# Reading mutations in a minibinder against arsenate reductase

The target is an arsenate reductase from Pseudomonadota, a type of enzyme that reduces arsenate to arsenite. The site combines a leucine-rich helix, the acidic loop after it, and a more polar helix with neighbouring strands.

Target sequence: MKRILFLCTGNSARSQLAEGLMRHMCREQNITYQVASAGVKPEGVDHRVAIVLAENGIDSDDLISQSVDEYQDQHFDVVITLCDKANNECAFFDDSEAFIHWDFKDPKSEEGIDGFRRVFNELKGRIALFLLLNGEDSSDVLGPVELFKVMSDPLRLRILMLLVDEKALSVSDLTSVLEVSQPKVSRHLALLRDSGILQIERQGLWIFYQLSNQLPIWIKHTLDTVRTGNPDIINHEKKLLRHLGIKKKN

Starting binder sequence: QYNLGASKRKRRVLDLLNEIVPGDPEVQALRDAFAEVEANRDVNTFEMDEKRLRLPADLAAFVDRVMHGR

The predicted pose of the binder on its target:
């Protein structure tokens, strides 16, 4: 469970908006981060924070303005500073996994609420990107239904089974052993690449396809189980591939 | 460093970058380049494959600057 600290000078505006936003988005996405905020010189929570959060359906009842000294004995995995002063003066968190600086204009420098709305929207984008990149599971990862749809095509299944056994194969290799036209092989390879199951690698002037190095472990195990459970599924292709290896120059 | 994964994940990243730094010419160039690759997904010329290899690295580098800078 990661602990995230938002830090600014007053802990009155930017860091409060950020805490409320990230906590809300984590709840919506079932992300179990602990989110906190603090200030170098706390000034109390600005009343416009609650107004902007409420406009966006975000609860603010738990937000308090407090000194970073309240956290001096605690570890945070990520510390995000929201102003230059906080970034220059914070030494408590030298052992965090990440120390990030997001410089936002202080919305209290403007009258009215428009500055707070602007900072809210800017924070929302950066927090969304942070959660997308650091999330442990995400909805854009290939799910079981999508995996089995991909595998349900006889040609794609044979391509996948060959790549379970072989580290990398070119379009030319696949075309030769599958005995199917290159445009058809290329179309199926594009589908597999775009799904994230396959990646390409360059060796000199040649492009090879392989299973993605970032493939979720359950997908890797599924492919391995299908291969192991169907030992004869690619016998013909493997025979042709060995023949190509004998004739190929290195 | 960043796992940018499937094409739909890269599109989500590009959409968020467009919100974070609206009007940024580098973001627009990345969006245009990824759109070209998408439009030519079945083309396997050397030039297109080179873009497929390079563009994710370019995107990851830009994301890293945004996440650790301004």
């Amino acid at each position: 469970m990661k602990r995230i600290l938002f830090l600014c000078t007053g802990n009155s505006a930017r860091s409060q908006l950020a805490e409320g936003l990230m906590r809300h988005m984590c709840r919506e996405q079932n992300i179990t981060y602990q989110v906190a905020s603090a200030g170098v010189k706390p000034e109390g929570v600005d009343h416009r924070v609650a107004i902007v959060l409420a406009e966006n359906g975000i609860d603010s009842d738990d937000l308090i303005s407090q000194s970073v000294d309240e956290y001096q004995d605690q570890h945070f995995d990520v510390v995000i500073t929201l102003c230059d002063k906080a970034n220059n003066e914070c030494a408590f968190f030298d052992d965090s996994e990440a120390f990030i600086h997001w410089d936002f204009k202080d919305p209290k420098s403007e009258e009215g609420i428009d500055g707070f709305r602007r900072v809210f929207n800017e924070l929302k984008g950066r927090i969304a990107l942070f959660l997308l990149l650091n999330g442990e599971d995400s909805s854009d990862v290939l799910g079981p239904v999508e995996l089995f749809k991909v595998m349900s095509d006889p040609l794609r299944l044979r391509i996948l089974m060959l790549l379970v056994d072989e580290k990398a194969l070119s379009v030319s290799d696949l075309t030769s052993v599958l005995e199917v036209s290159q445009p058809k092989v290329s179309r199926h390879l594009a589908l597999l690449r775009d799904s994230g199951i396959l990646q390409i690698e360059r060796q000199g002037l040649w492009i090879f396809y392989q299973l993605s190095n970032q493939l979720p472990i359950w997908i890797k195990h599924t492919l391995d189980t299908v291969r192991t459970g169907n030992p004869d599924i690619i016998n013909h292709e493997k025979k042709l591939l060995r023949h190509l290896g004998i004739k190929k120059k290195n | 460093q960043y796992n940018l994964g499937a094409s739909k994940r890269k599109r989500r990243v590009l959409d968020l970058l467009n919100e974070i730094v609206p009007g940024d010419p580098e973001v627009q160039a990345l969006r245009d380049a990824f759109a070209e690759v998408e439009a030519n997904r079945d083309v396997n010329t050397f030039e297109m494959d080179e873009k497929r290899l390079r563009l994710p690295a370019d995107l990851a580098a830009f994301v890293d600057r945004v996440m650790h800078g301004r």

The binder has 70 residues and three helices; every residue numbered 100 or above belongs to the target. Binder helices 1 and 3 meet the target's L129, L132 and L133, while helix 3 and the loop before it also reach from S186 to I207. All structures and binding outcomes here are computational predictions and have not been measured in a laboratory. Each round mutates the running best and is compared with it.

## A6S and D42Y

What happens when two loop positions become serine and tyrosine? The pair is favored by the calculation and enters the running best. D42 only grazes the target, whereas Y42 rests against R187 and A190, plausibly because a broad ring can cover their aliphatic carbons. S6 stays as peripheral as A6, though neither mutation is tested alone.

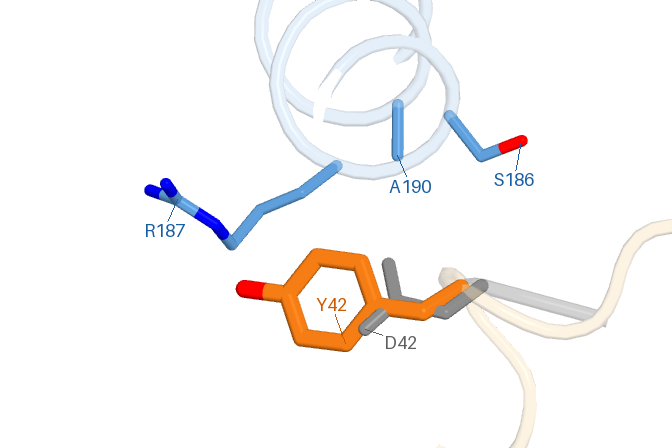
D42Y beside target S186, R187 and A190, with the old side chain gray, the new one orange and target residues blue. These views use one predicted model apiece and draw its polar contacts as dashes; only those that persist from model to model count as bonds in the text.

## F46P and V63A

How does helix 3 respond to two smaller side chains? It comes out ahead in the prediction, and both mutations are kept. P46 gives up phenylalanine's contacts with R202 and L205, and A63 only brushes L133, where valine packs. Elsewhere, binder Q1 gains a backbone hydrogen bond to Q214 and L53 meets I207, but other contacts disappear. These changes do not readily explain the gain.

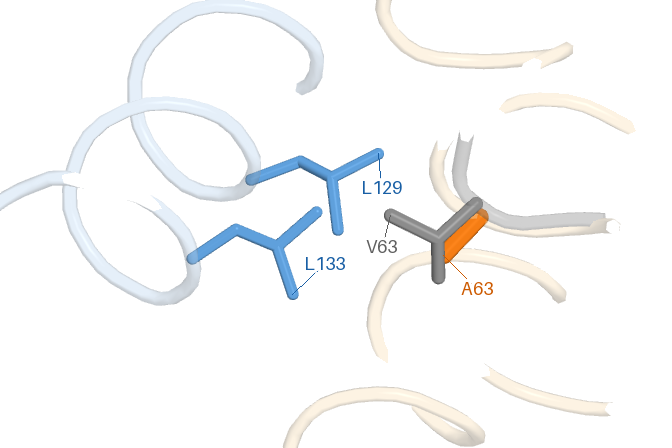
V63A with target L129 and L133.

## S7T, P56K and F62K

What do a threonine and two lysines bring? Together they are predicted to be helpful, and all are carried forward. T7 keeps serine's backbone pairing with target D194 and makes a further hydrogen bond to it, while binder N44 engages S186 and D49 meets I200. Positions 56 and 62 have no lasting target contact before or after, so any contribution from them is presumably indirect.

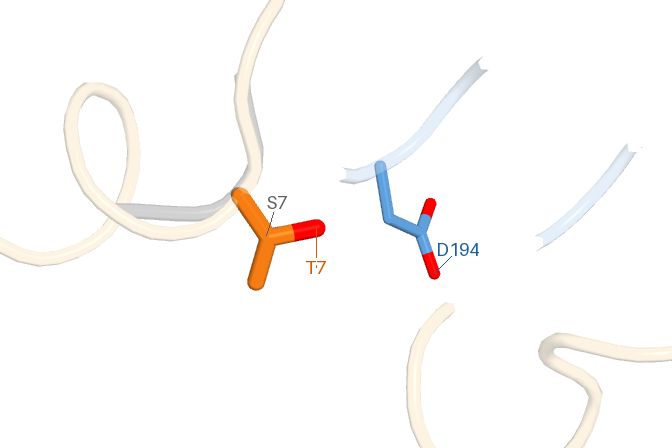
S7T with target D194.

## R41S, N44A and H68N

Does trimming three polar side chains matter? The prediction is essentially unchanged, so the running best stays. S41 loses the salt bridge to D194 but retains the backbone hydrogen bond to R193. A44 still touches S186 while giving up hydrogen bonds to it and Y209, and N68 loosens from I100. Perhaps these polar bonds earn little because water offers similar partners.

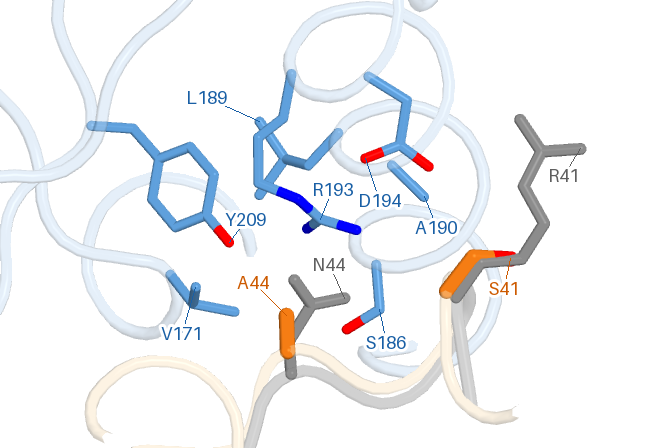
N44A and R41S with target residues including S186, R193, D194 and Y209.

## Y42E and E50D

What if tyrosine becomes an acid and an existing acid is shortened? The calculation finds the pair neutral, and it is not adopted. E42 keeps tyrosine's contact with R187 but leaves A190, and D50 preserves the salt bridge to R202. An aromatic ring at position 42 therefore looks dispensable.

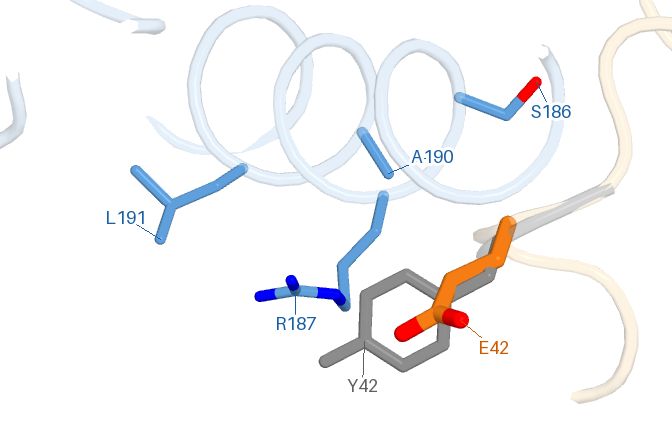
Y42E with target S186, R187, A190 and L191.

## V13Y and G69T

How do larger residues fare at positions 13 and 69? They come out behind in the prediction and are dropped. V13 sits against L132, whereas Y13 meets L129 and L133; T69 adds a backbone hydrogen bond to R126. Meanwhile binder R9 loses its hydrogen bond to D137 and its packing against D140. The bulky ring may shift helix 1 relative to the acidic loop.

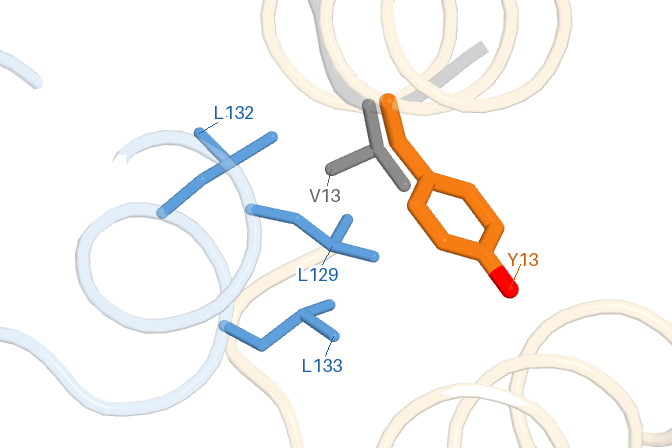
V13Y with target L129, L132 and L133.

## I20L and L53H

What follows from swapping isoleucine for its isomer, and leucine for histidine? The combination is disfavored by the calculation and set aside. L20 keeps G125 and L129 but misses R126, which also loses its hydrogen bond with the backbone of binder V66. The more polar H53 abandons leucine's contact with I200. Poorer hydrophobic fit at either position could be responsible.

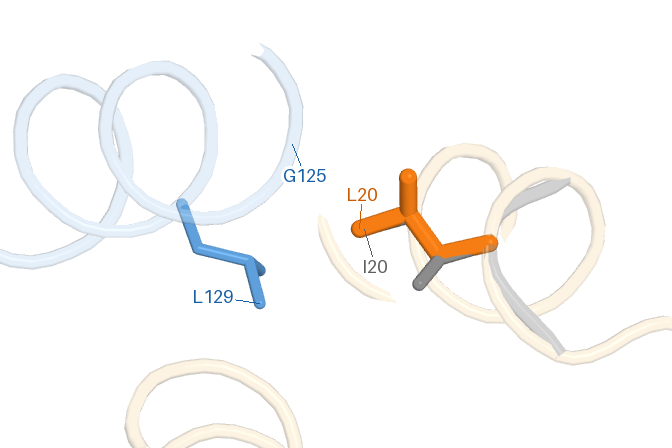
I20L with target G125 and L129, the old binder superimposed on the new pose.

## L16V and A63F

Suppose one hydrophobic residue shrinks while another grows: what then? The trade is predicted to be harmful, and the running best stands. L16 spans A128 and L129, but the shorter valine reaches only L129. F63 adds L129 to alanine's contact with L133, yet binder Q1, R9 and V66 each lose hydrogen bonding. Bulk on helix 3 apparently fails to replace reach on helix 1.

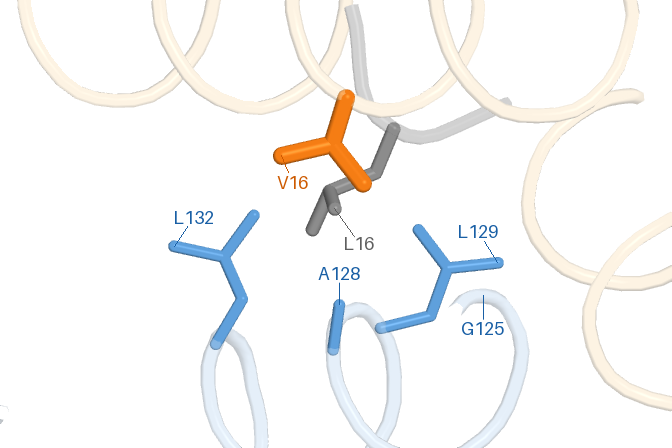
L16V with target G125, A128, L129 and L132.

## N3H and R41Q

Do histidine and glutamine in the loops shift the balance? The design comes out level in the prediction and is not retained. H3 keeps asparagine's contact with Q214, adds G135 and pairs its backbone with that of L133. Q41 exchanges the D194 salt bridge for a hydrogen bond and still holds R193 through its backbone. Once again, a positive charge at position 41 seems optional.

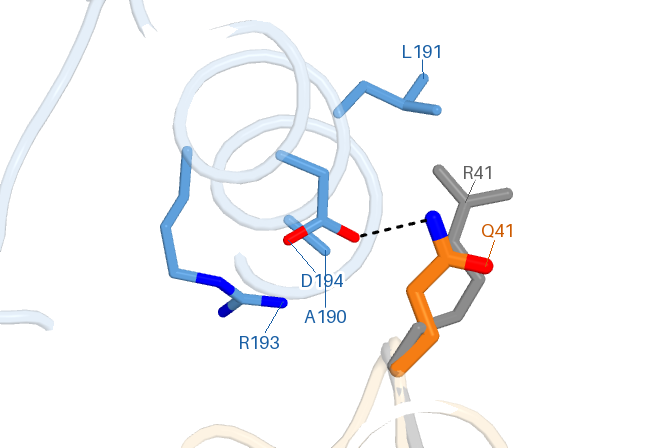
R41Q with target A190, L191, R193 and D194.

## T7S, Y42D and P46F

What happens when three positions return to their starting residues? The reversal is predicted to be harmless but no better, so T7, Y42 and P46 remain. S7 makes the same hydrogen bonds to D194 as threonine, D42 keeps R187 without A190, and F46 lies against R202, L205 and I207. The earlier gains may owe more to the accompanying mutations, or opposing effects may cancel here.

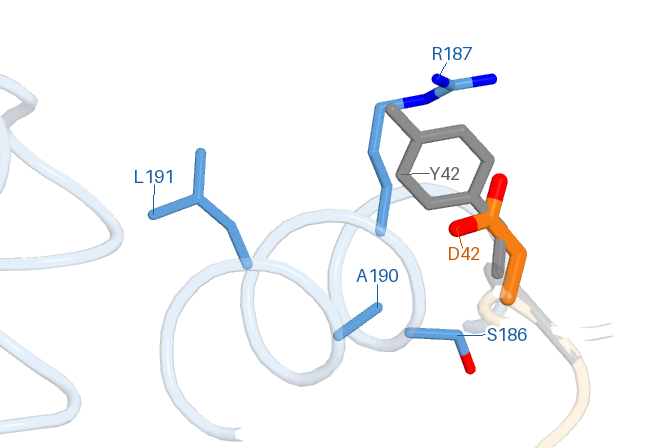
Y42D with target S186, R187, A190 and L191.

## Y2Q and V66M

How do flexible side chains near the two ends perform? The calculation disfavors them, and neither is kept. Q2 still touches L133 but lacks tyrosine's backbone hydrogen bond to Q214. M66 keeps the backbone bond to R126 but loses valine's packing against L129, a reminder that a longer hydrophobic chain need not fill the same space. Either loss might matter.

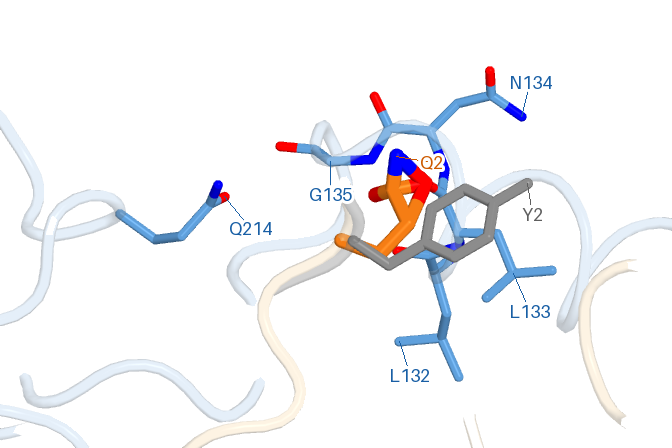
Y2Q with target L132, L133, N134, G135 and Q214.

## L16T and D64M

What if helix 1 gains a hydroxyl while helix 3 loses a charge? This design falls behind in the prediction and is discarded. Like valine, T16 touches L129 but not A128, and it brings a polar group to a nonpolar surface. M64 settles against L133, which aspartate only skims, while binder M67 loses that contact. A short, beta-branched residue again seems a poor match for position 16.

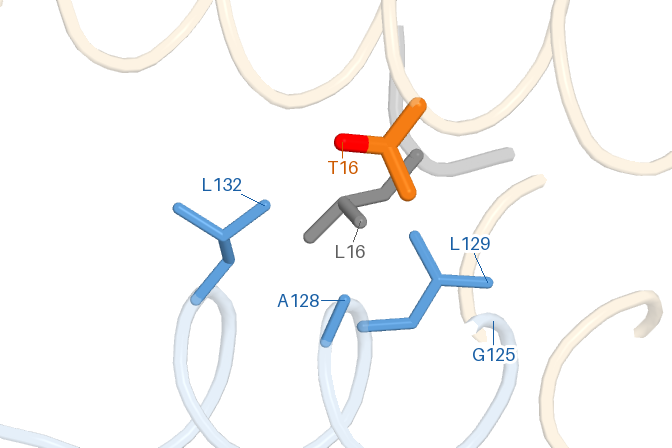
L16T with target G125, A128, L129 and L132.

## L16F and I20D

How does the target receive a ring and an acid one helical turn apart? The pair is predicted to be harmful and goes no further. F16 retains leucine's contacts and adds G125, but D20 lets go of G125, R126 and L129. The aspartate is the likelier cause, since burying a charge against a nonpolar patch is costly, although phenylalanine is not tested separately.

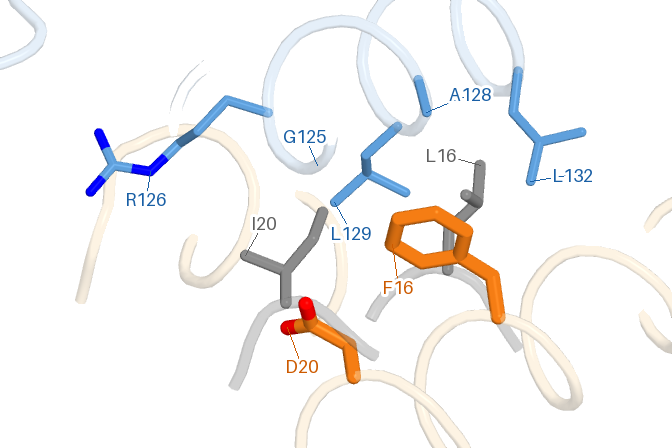
L16F and I20D with target G125, R126, A128, L129 and L132.

## Y2L, R9D and M67H

What does a charge reversal do alongside a new leucine and histidine? The trio comes out behind in the calculation, leaving the running best unchanged. R9 forms a salt bridge with D140 and hydrogen bonds to the backbones of L132 and D137; D9 does neither, and the acidic loop probably repels it. L2 moves from L133 to L132, and H67 trades L129 for I100, so the cost may be shared.

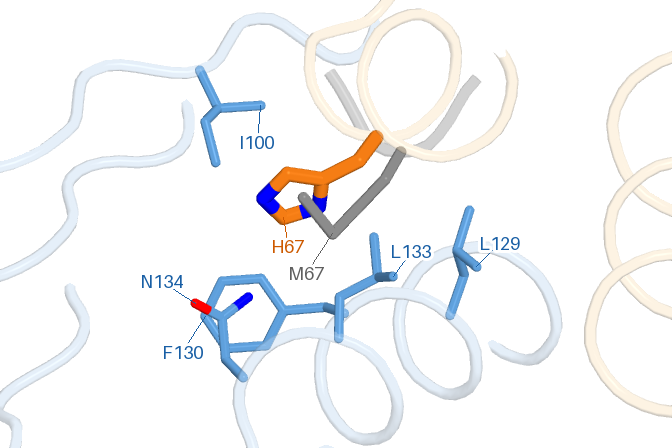
M67H with target I100, L129, F130, L133 and N134.

## Q1N, Y2F and R9P

Where do two conservative swaps and a proline lead? They are disfavored in the prediction and left out. N1 and F2 both lose backbone hydrogen bonds to Q214. P9 still touches D140 but has none of arginine's polar bonds, and proline may also distort the helix. Both replacements of R9 accompany a decline, which suggests that its long, charged side chain matters, though Y2 changes both times too.

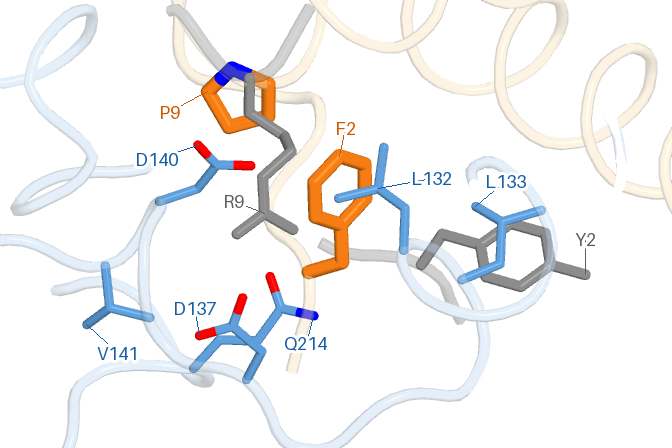
R9P and Y2F with target residues including L132, D137, D140 and Q214.

## T45S, E50L and R52W

What comes of making two charged positions hydrophobic, with a serine nearby? The calculation sees little difference, and the running best holds. L50 packs against R202 in place of a salt bridge. W52 keeps R193 and I200, removes a like-charge pairing with R193 and hydrogen bonds to D194, while position 45 stays off the interface. Hydrogen bonds lost at binder T7, R41 and D49 may offset any benefit.

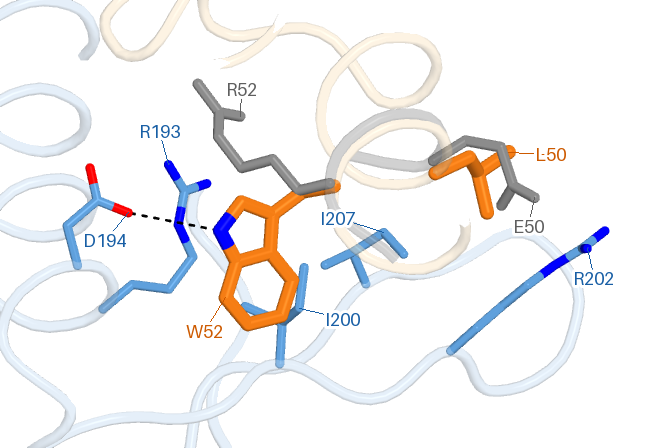
R52W and E50L with target R193, D194, I200, R202 and I207.

## L17W, N44H and D49Y

What is the effect of three new aromatic rings? The design comes out far behind in the prediction and is rejected. W17 presses on L129, which leucine hardly reaches, and Y49 keeps aspartate's partners. H44 leaves V171 and Y209 for Q182, while binder M67 loses L129 and H68 loses I100. Since N44A is tolerated in an earlier round, crowding is a likelier explanation than lost hydrogen bonds, but the contacts do not account for so large a drop.

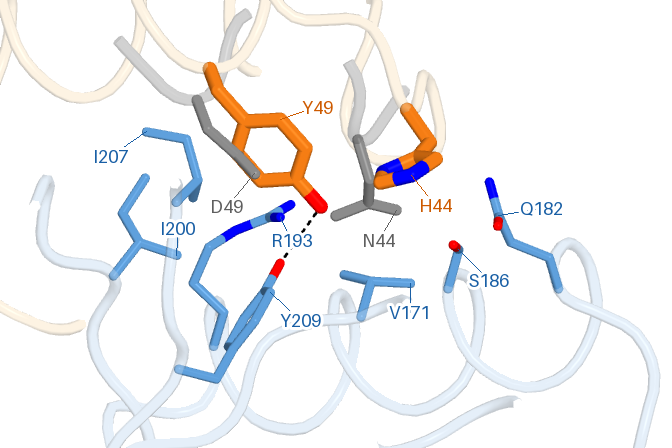
D49Y and N44H with target residues including Q182, S186, I200, I207 and Y209.

## K8M, V13M and G69Q

How do two methionines and a glutamine fare? They are predicted to be harmful and are not taken up. M8 touches D140 as lysine does, but without a complementary charge, and Q69 stays marginal. M13 spreads from L132 onto L129 and L133, while binder R9 and R12 lose some of their contacts with the acidic loop. As with tyrosine, a larger residue at position 13 may disturb the neighbouring arginines.

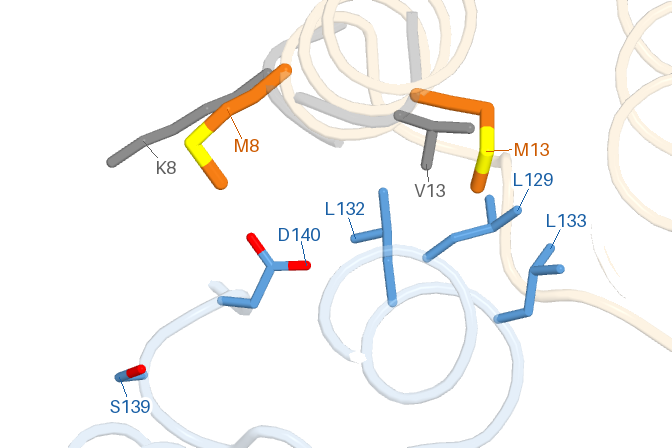
V13M and K8M with target L129, L132, L133, S139 and D140.

## The design with A6S, S7T, D42Y, F46P, P56K, F62K and V63A

The best design overall is the one from the third round. It comes out far ahead of the start in the prediction, and its interface is modelled with confidence.

Its sequence: QYNLGSTKRKRRVLDLLNEIVPGDPEVQALRDAFAEVEANRYVNTPEMDEKRLRLKADLAAKADRVMHGR

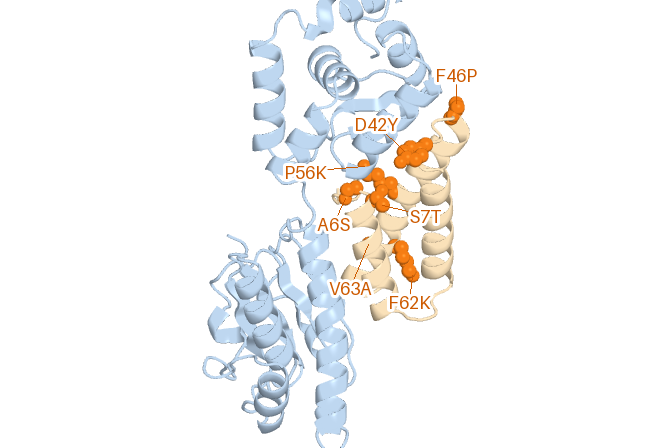
The whole final complex, with the target pale blue, the binder pale orange and side chains that differ from the start as orange spheres.

What, then, does this target want from a binder? Because mutations always come in groups, each preference is an inference. Along the target's leucine-rich helix, the predictions favor closely fitted hydrophobic side chains: compact V13, longer L16 and branched I20, supported by V66 and M67. Beside the acidic loop they favor positive charge, with R9 flanked by K8 and R12, and they favor keeping the backbone hydrogen bonds from the binder's N terminus to Q214.

The polar side of the site is more forgiving in the calculation. Serine or threonine serves at position 7, and positions 41, 42 and 50 accept varied chemistry. The predictions argue against enlarging position 13, shortening 16, placing an acid at 9 or 20, or adding rings at 17, 44 and 49 together.